# Shaping a minibinder for a LytTR-type domain

The target is an HTH LytTR-type domain-containing protein from Spirosomataceae.

Target sequence: MKTAIKVGGRTRLFSEDVAYFEANINYTIIHYYQGNNKIVATTIGHIHERIGEECGFIRPNRTFLINLQFIDNYQLGELLLQNNMKINVSRRRKKRLKSIVEKYFEQKMPINT

Starting 74-residue binder: EFFFFAFFSPKEIIVFLDRLLRFLQRFAEPYAQKREKKGKKGGEGEDEELYRLIIILKRLDKLIDYYEEKVEKQ

Modelled complex:
Amino acid sequence: MKTAIKVGGRTRLFSEDVAYFEANINYTIIHYYQGNNKIVATTIGHIHERIGEECGFIRPNRTFLINLQFIDNYQLGELLLQNNMKINVSRRRKKRLKSIVEKYFEQKMPINT
Amino acid sequence: EFFFFAFFSPKEIIVFLDRLLRFLQRFAEPYAQKREKKGKKGGEGEDEELYRLIIILKRLDKLIDYYEEKVEKQ
């Protein structure tokens, strides 16, 4: 049984429905796999805290919080998403994220680089 | 003279505020679909209106929390 997560702005969601979150000045955009993006009046850092580390999301930089399942590739400090977006991993986060992403793909199957 | 908050229970106030928040939230949703930002493009007049709307939404959310807390303590 899965439980909806409160992410602020009176919004509840299931983490598996979300492809990624995108921060802006004072709000966050929720990008759902099925479309129908939503804006919530809370910070991406607060959302990250509410979701937690166990829900399969990573934070490559201060702007994006990305579902591991939405990641197509990771090469040279850059994430390629399934919608062809390229996301830079901040310098401070590169080592930890590389480990997490590589472990995820090892469990799933070997994929080209 | 009738004052809005003097005549309504906390539960009725929550319902009103929640409907208002959802209505205003719909006004924000078109901005979620047209985000094609590259570089520094935060100077649009629509960005200022969205910024102000977000402030209102945050305050409404906190006000709803306040009244929900009152109901819960009963």
């Amino acid at each position: 049984m899965k439980t909806a997560i409160k992410v602020g702005g009176r919004t509840r969601l299931f983490s598996e429905d979300v492809a990624y979150f995108e921060a802006n000045i004072n709000y966050t955009i929720i990008h759902y796999y099925q479309g129908n993006n939503k804006i919530v009046a809370t910070t991406i850092g607060h959302i990250h805290e509410r979701i937690g580390e166990e829900c399969g999301f990573i934070r490559p930089n201060r702007t994006f919080l990305i579902n591991l399942q939405f990641i197509d590739n990771y090469q040279l400090g850059e994430l390629l998403l399934q919608n062809n977006m390229k996301i830079n991993v901040s310098r401070r986060r590169k080592k930890r994220l590389k480990s997490i992403v590589e472990k995820y793909f090892e469990q799933k199957m070997p994929i080209n680089t | 003279e009738f004052f809005f908050f003097a005549f309504f229970s906390p539960k009725e106030i929550i319902v009103f505020l929640d409907r208002l928040l959802r209505f205003l939230q719909r006004f924000a949703e078109p901005y979620a679909q047209k985000r094609e930002k590259k570089g520094k493009k935060g100077g649009e007049g629509e960005d200022e209106e969205l910024y102000r709307l977000i402030i209102i939404l945050k305050r409404l959310d906190k006000l709803i929390d306040y009244y929900e807390e009152k109901v819960e303590k009963q």

Two binder helices form the interface. On helix 1, Q25, A32 and Q33 meet the target's N37–I39 strand. On helix 2, L50, Y51, I54 and K58 cover target I25–Y27, I39 and A41. Binder L21, D61, I64, D65 and E68 surround target R10.

Every structure and every effect of a substitution here is inferred by computation, not measured.

## The R10 loop and helix 2

Are L21F, I64L and D65N bad news for predicted binding?

Result: No, it rises greatly, and this mutant becomes the running best. F21 and L64 pack against target R10 as their predecessors did, while N65 replaces a salt bridge to it with a hydrogen bond. An aromatic ring may suit arginine's flat, charged tip, though no substitution is tested alone.

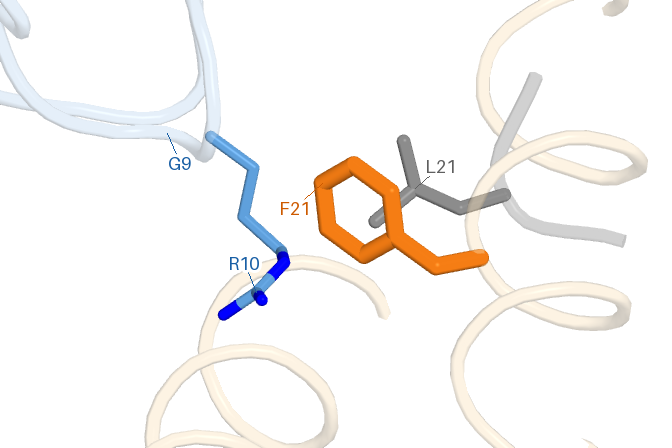
L21F beside target G9 and R10, with the old side chain gray, the new one orange and target residues blue. The close-ups each come from a single predicted structure, whose polar contacts are dashed; the text counts only contacts that most of the models share.

Is the K58L, L64N mutant predicted to bind less well than the running best?

Result: Yes, much less well, with no reliable placement on the target. Leucine cannot reproduce K58's side-chain hydrogen bond to the target N26 backbone, and asparagine removes a nonpolar surface from target R10. Either loss could matter.

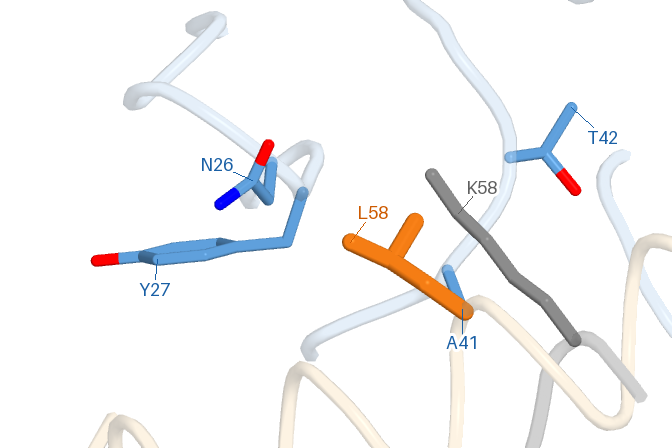
K58L near target N26, Y27 and A41.

Say whether A32R, R35F, I54V and N65L raise predicted binding.

Result: They don't; it drops sharply, and the pose is uncertain. Arginine puts a long, charged chain where A32 meets target K38 and I39, and leucine cannot keep N65's hydrogen bond to target R10. Binder R35 only grazes the target at this stage, while I54 rests on its N26, Y27 and A41.

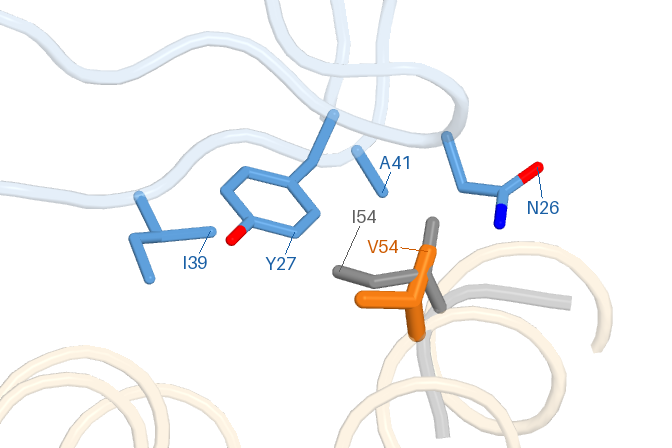
I54V near target N26, Y27 and A41.

Do D18E, F21Y, L50I and I54V reduce predicted binding?

Result: No, they increase it, and all four carry forward. The longer E18 reaches a salt bridge with target R10, and Y21 keeps the ring's packing while adding a hydrogen bond to the target G9 backbone. I50 and V54 retain the old contacts, so I54V alone is unlikely to explain the previous drop.

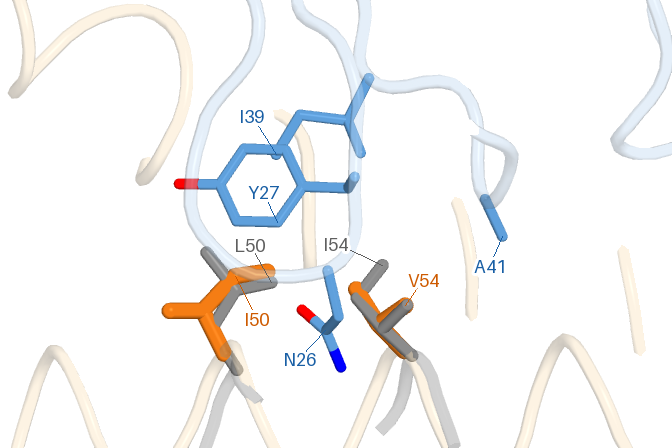
I54V and L50I against target N26, Y27, I39 and A41.

Where is the E36Q, L57M, D61P, E68K mutant predicted to land relative to the running best?

Result: Far below it, without a dependable pose. Binder D61 and E68 both form salt bridges with target R10. Proline removes one and probably disrupts helix 2, while lysine reverses the other's charge. E36 and L57 have only marginal contacts to lose.

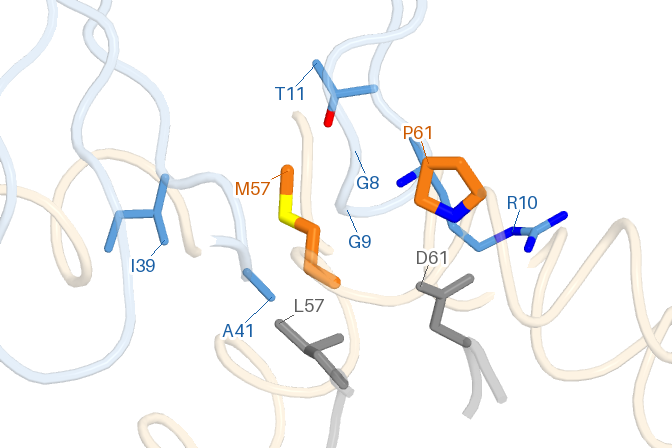
D61P and L57M overlaid on the earlier pose, near target R10, I39 and A41.

## The strand face and the N26 loop

Are Q33L, R35K, I50F and N65E bad news for predicted binding?

Result: Yes, it suffers badly, and the binder shifts. L33 loses glutamine's hydrogen bond to the target N37 backbone. K35 drops the salt bridge to target E22 and packing on I29 that arginine now makes. F50 keeps target Y27 but loses I39, and E65, despite its charge, hardly reaches target R10.

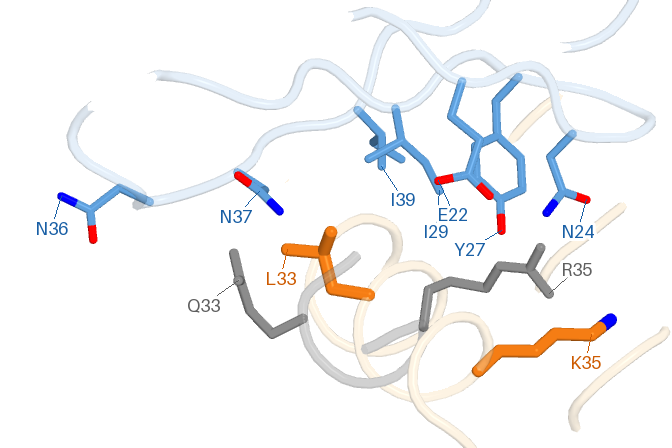
Q33L and R35K near target E22, I29, N37 and I39.

Is the Y31V, E36S, I50F, V54M mutant predicted to bind less well than the running best?

Result: Yes, far less well, and its placement is unreliable. Binder Y31 and E36 only brush the target, whereas I50 and V54 both sit against its Y27. Enlarging the pair may crowd that patch.

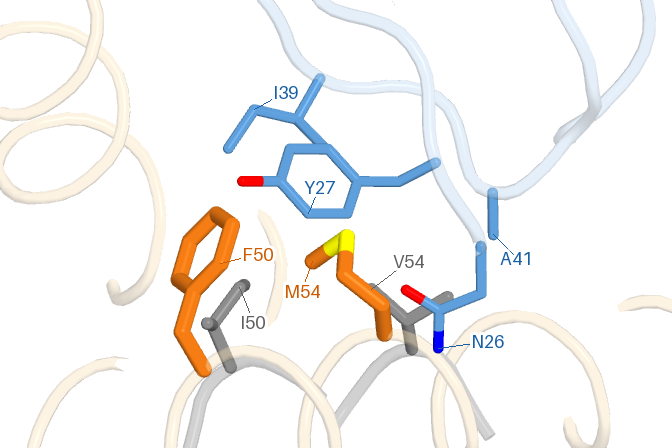
V54M and I50F near target Y27, I39 and A41.

Say whether E29N and A32L raise predicted binding.

Result: They do, giving a new running best. L32 keeps alanine's contacts with target N37, K38 and I39 and extends to I29, plausibly filling out a nonpolar patch. Binder N29 just grazes target N37. Elsewhere, binder R22 gains packing on target R10, while Q33 lets go of target N37.

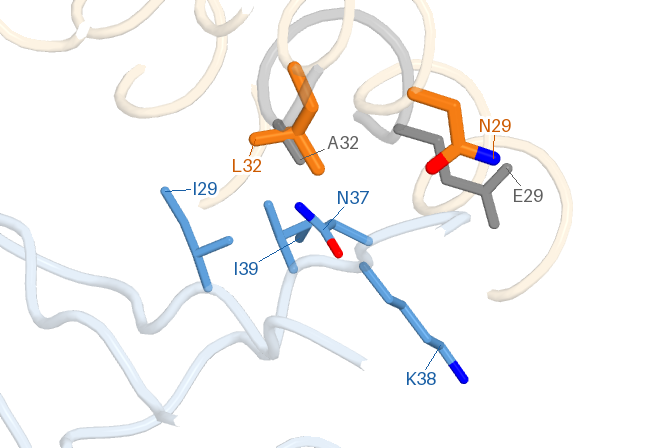
A32L and E29N beside target I29, N37, K38 and I39.

Do A28I, K40H, Y51Q and I55E reduce predicted binding?

Result: Yes, they reduce it, even though Q51 and E55 add hydrogen bonds to target N24 and N26, respectively. H40 makes little contact. I28 still packs on target I39, but binder Q25 loses its bond to that residue's backbone. New exposed hydrogen bonds may not repay this loss or that of the tyrosine ring.

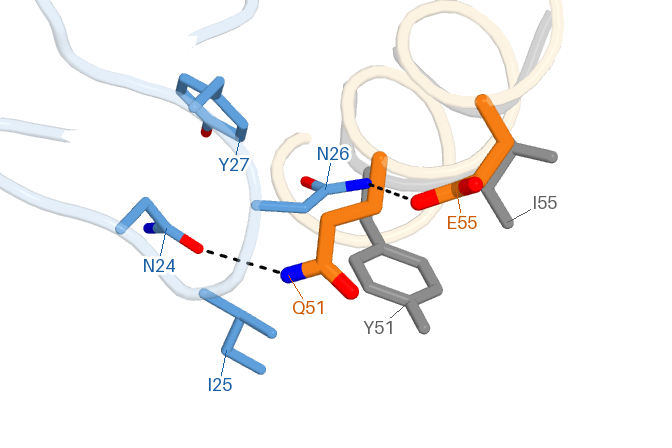
Y51Q and I55E beside target N24 to Y27.

Where is the E18Y, L32D, K40F, V54W mutant predicted to land relative to the running best?

Result: Far below it, with no trustworthy pose. Aspartate puts a charge where L32 covers target I29 and I39, and tryptophan is probably too large for valine's place against target Y27 and A41. Binder E18 and K40 contribute little contact in the running best.

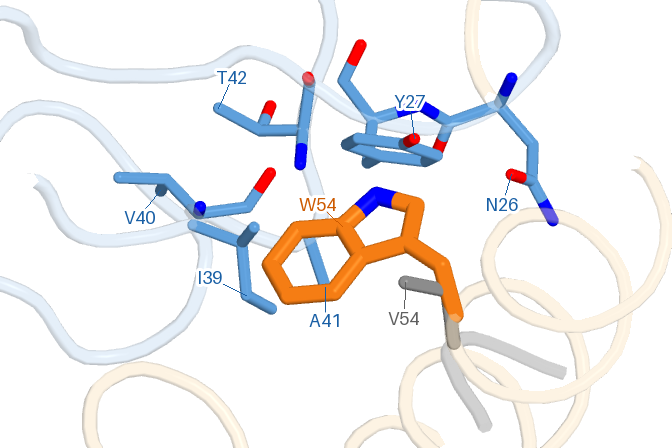
V54W overlaid on the earlier pose, near target N26, Y27, I39 and A41.

Are I13A, L32Y, R35I and D47Q bad news for predicted binding?

Result: Yes, it suffers. Y32 keeps target I29 and I39 but leaves N37 and K38, and I35 gives up both the salt bridge to target E22 and the packing on I29. Binder N29 takes over from Q25 in bonding to the target I39 backbone. Neither A13 nor Q47 makes steady contact.

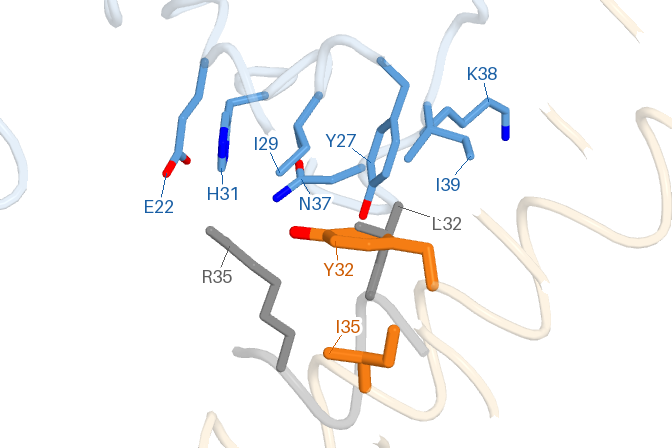
L32Y and R35I near target E22, I29 and N37 to I39.

## Around target I39, A41 and N26

Is the I13A, Y31N, G43A, L57M mutant predicted to bind less well than the running best?

Result: No, it is predicted to bind better and takes over as the running best. Flexible M57 reaches target I39 as well as A41, and binder D47 gains a hydrogen bond to target N24. The other three substitutions make no lasting contact, though alanine may steady helix 2 better than glycine. I13A and L57M were thus probably not what hurt their earlier mutants.

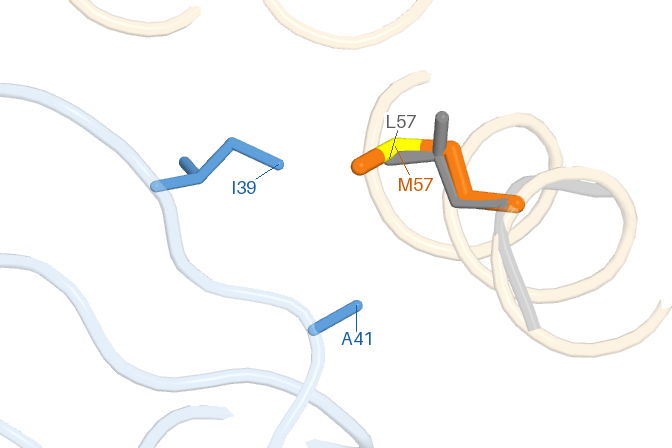
L57M against target I39 and A41.

Say whether I14V, L32Y, R35V and K58I raise predicted binding.

Result: They don't; they lower it greatly. Of leucine's partners, Y32 retains only target I29. V35 loses the salt bridge to target E22, and I58 loses the hydrogen bond to the target N26 backbone. V14 stays clear of the interface.

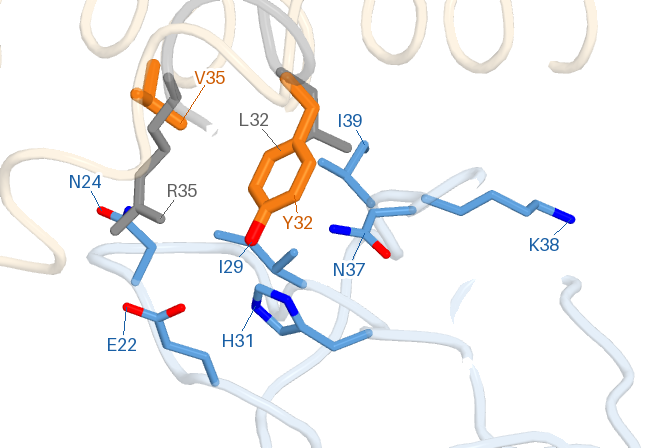
L32Y and R35V near target E22, I29 and N37 to I39.

Do Y21F, Y51N and L53I reduce predicted binding?

Result: Yes, they reduce it. Without a hydroxyl, F21 cannot bond to the target G9 backbone. N51 still hydrogen-bonds to target N26 but no longer covers I25. Position 53 has no steady contact either way.

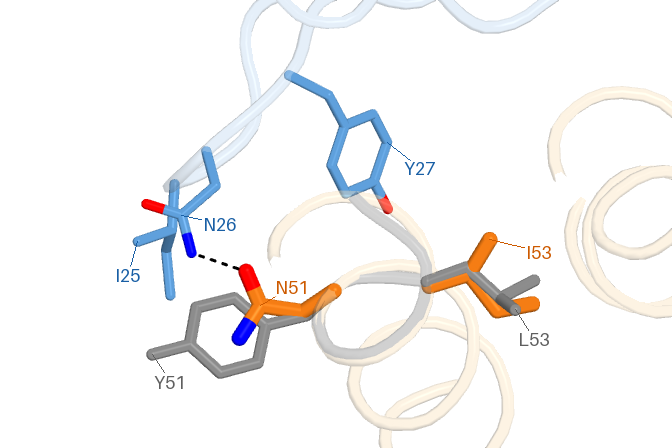
Y51N and L53I near target I25, N26 and Y27.

Where is the I14V, Y21F, Y51N mutant predicted to land relative to the running best?

Result: Below it. The bond to target G9 and the packing on target I25 vanish again, while V14 lies away from the target. The repeat implicates Y21F, Y51N or both, without separating them.

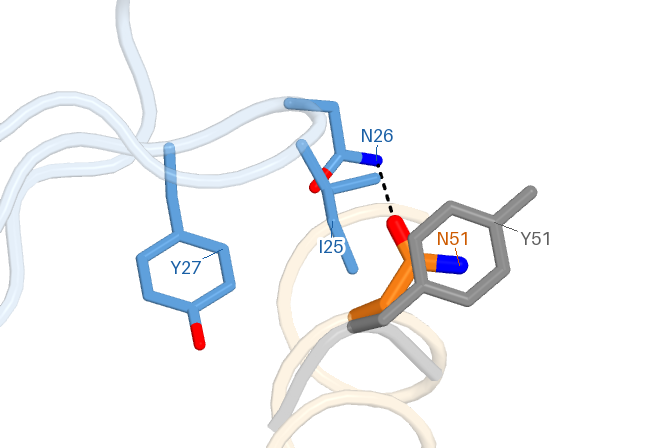
Y51N beside target I25, N26 and Y27.

Are R35P, E36D, Y51K and E68I bad news for predicted binding?

Result: Yes, it falls steeply, leaving the pose unresolved. The binder gives up R35's salt bridge to target E22, E68's to target R10, and Y51's ring against target I25. The shorter D36 may miss glutamate's hydrogen bond to target N37, and proline likely distorts helix 1.

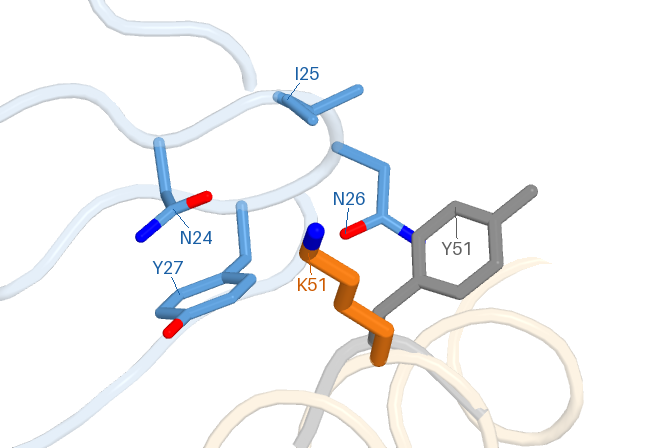
Y51K near target N24 to Y27.

## The whole interface

The best design overall is the one completed by I13A, Y31N, G43A and L57M. Its modelled interface is confident, and it is predicted to bind far better than the start.

Final binder: EFFFFAFFSPKEAIVFLERLYRFLQRFANPNLQKREKKGKKGAEGEDEEIYRLVIIMKRLDKLLNYYEEKVEKQ

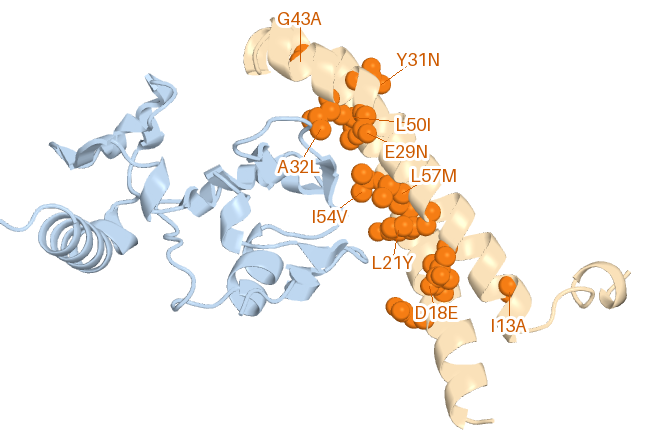
The final complex, with the target pale blue, the binder pale orange and side chains changed from the start as orange spheres.

Substitutions always come in groups, so individual preferences remain inferences. Around target R10, the predictions favor acidic binder residues at 18, 61 and 68, asparagine at 65, leucine at 64, and tyrosine at 21, which also reaches the target G9 backbone.

Across target Y27, I29, I39 and A41, they favor moderately sized nonpolar side chains: binder L32, I50, V54 and M57, with Y51 covering target I25. Polar anchors complete the fit, pairing binder Q25 with the target I39 backbone, R35 with target E22, and K58 with the target N26 backbone.

The predictions argue against charge or tyrosine at binder position 32, bulky residues at 50 and 54, prolines within the helices, and the loss of R35, Y51, K58 or the acids at 61 and 68.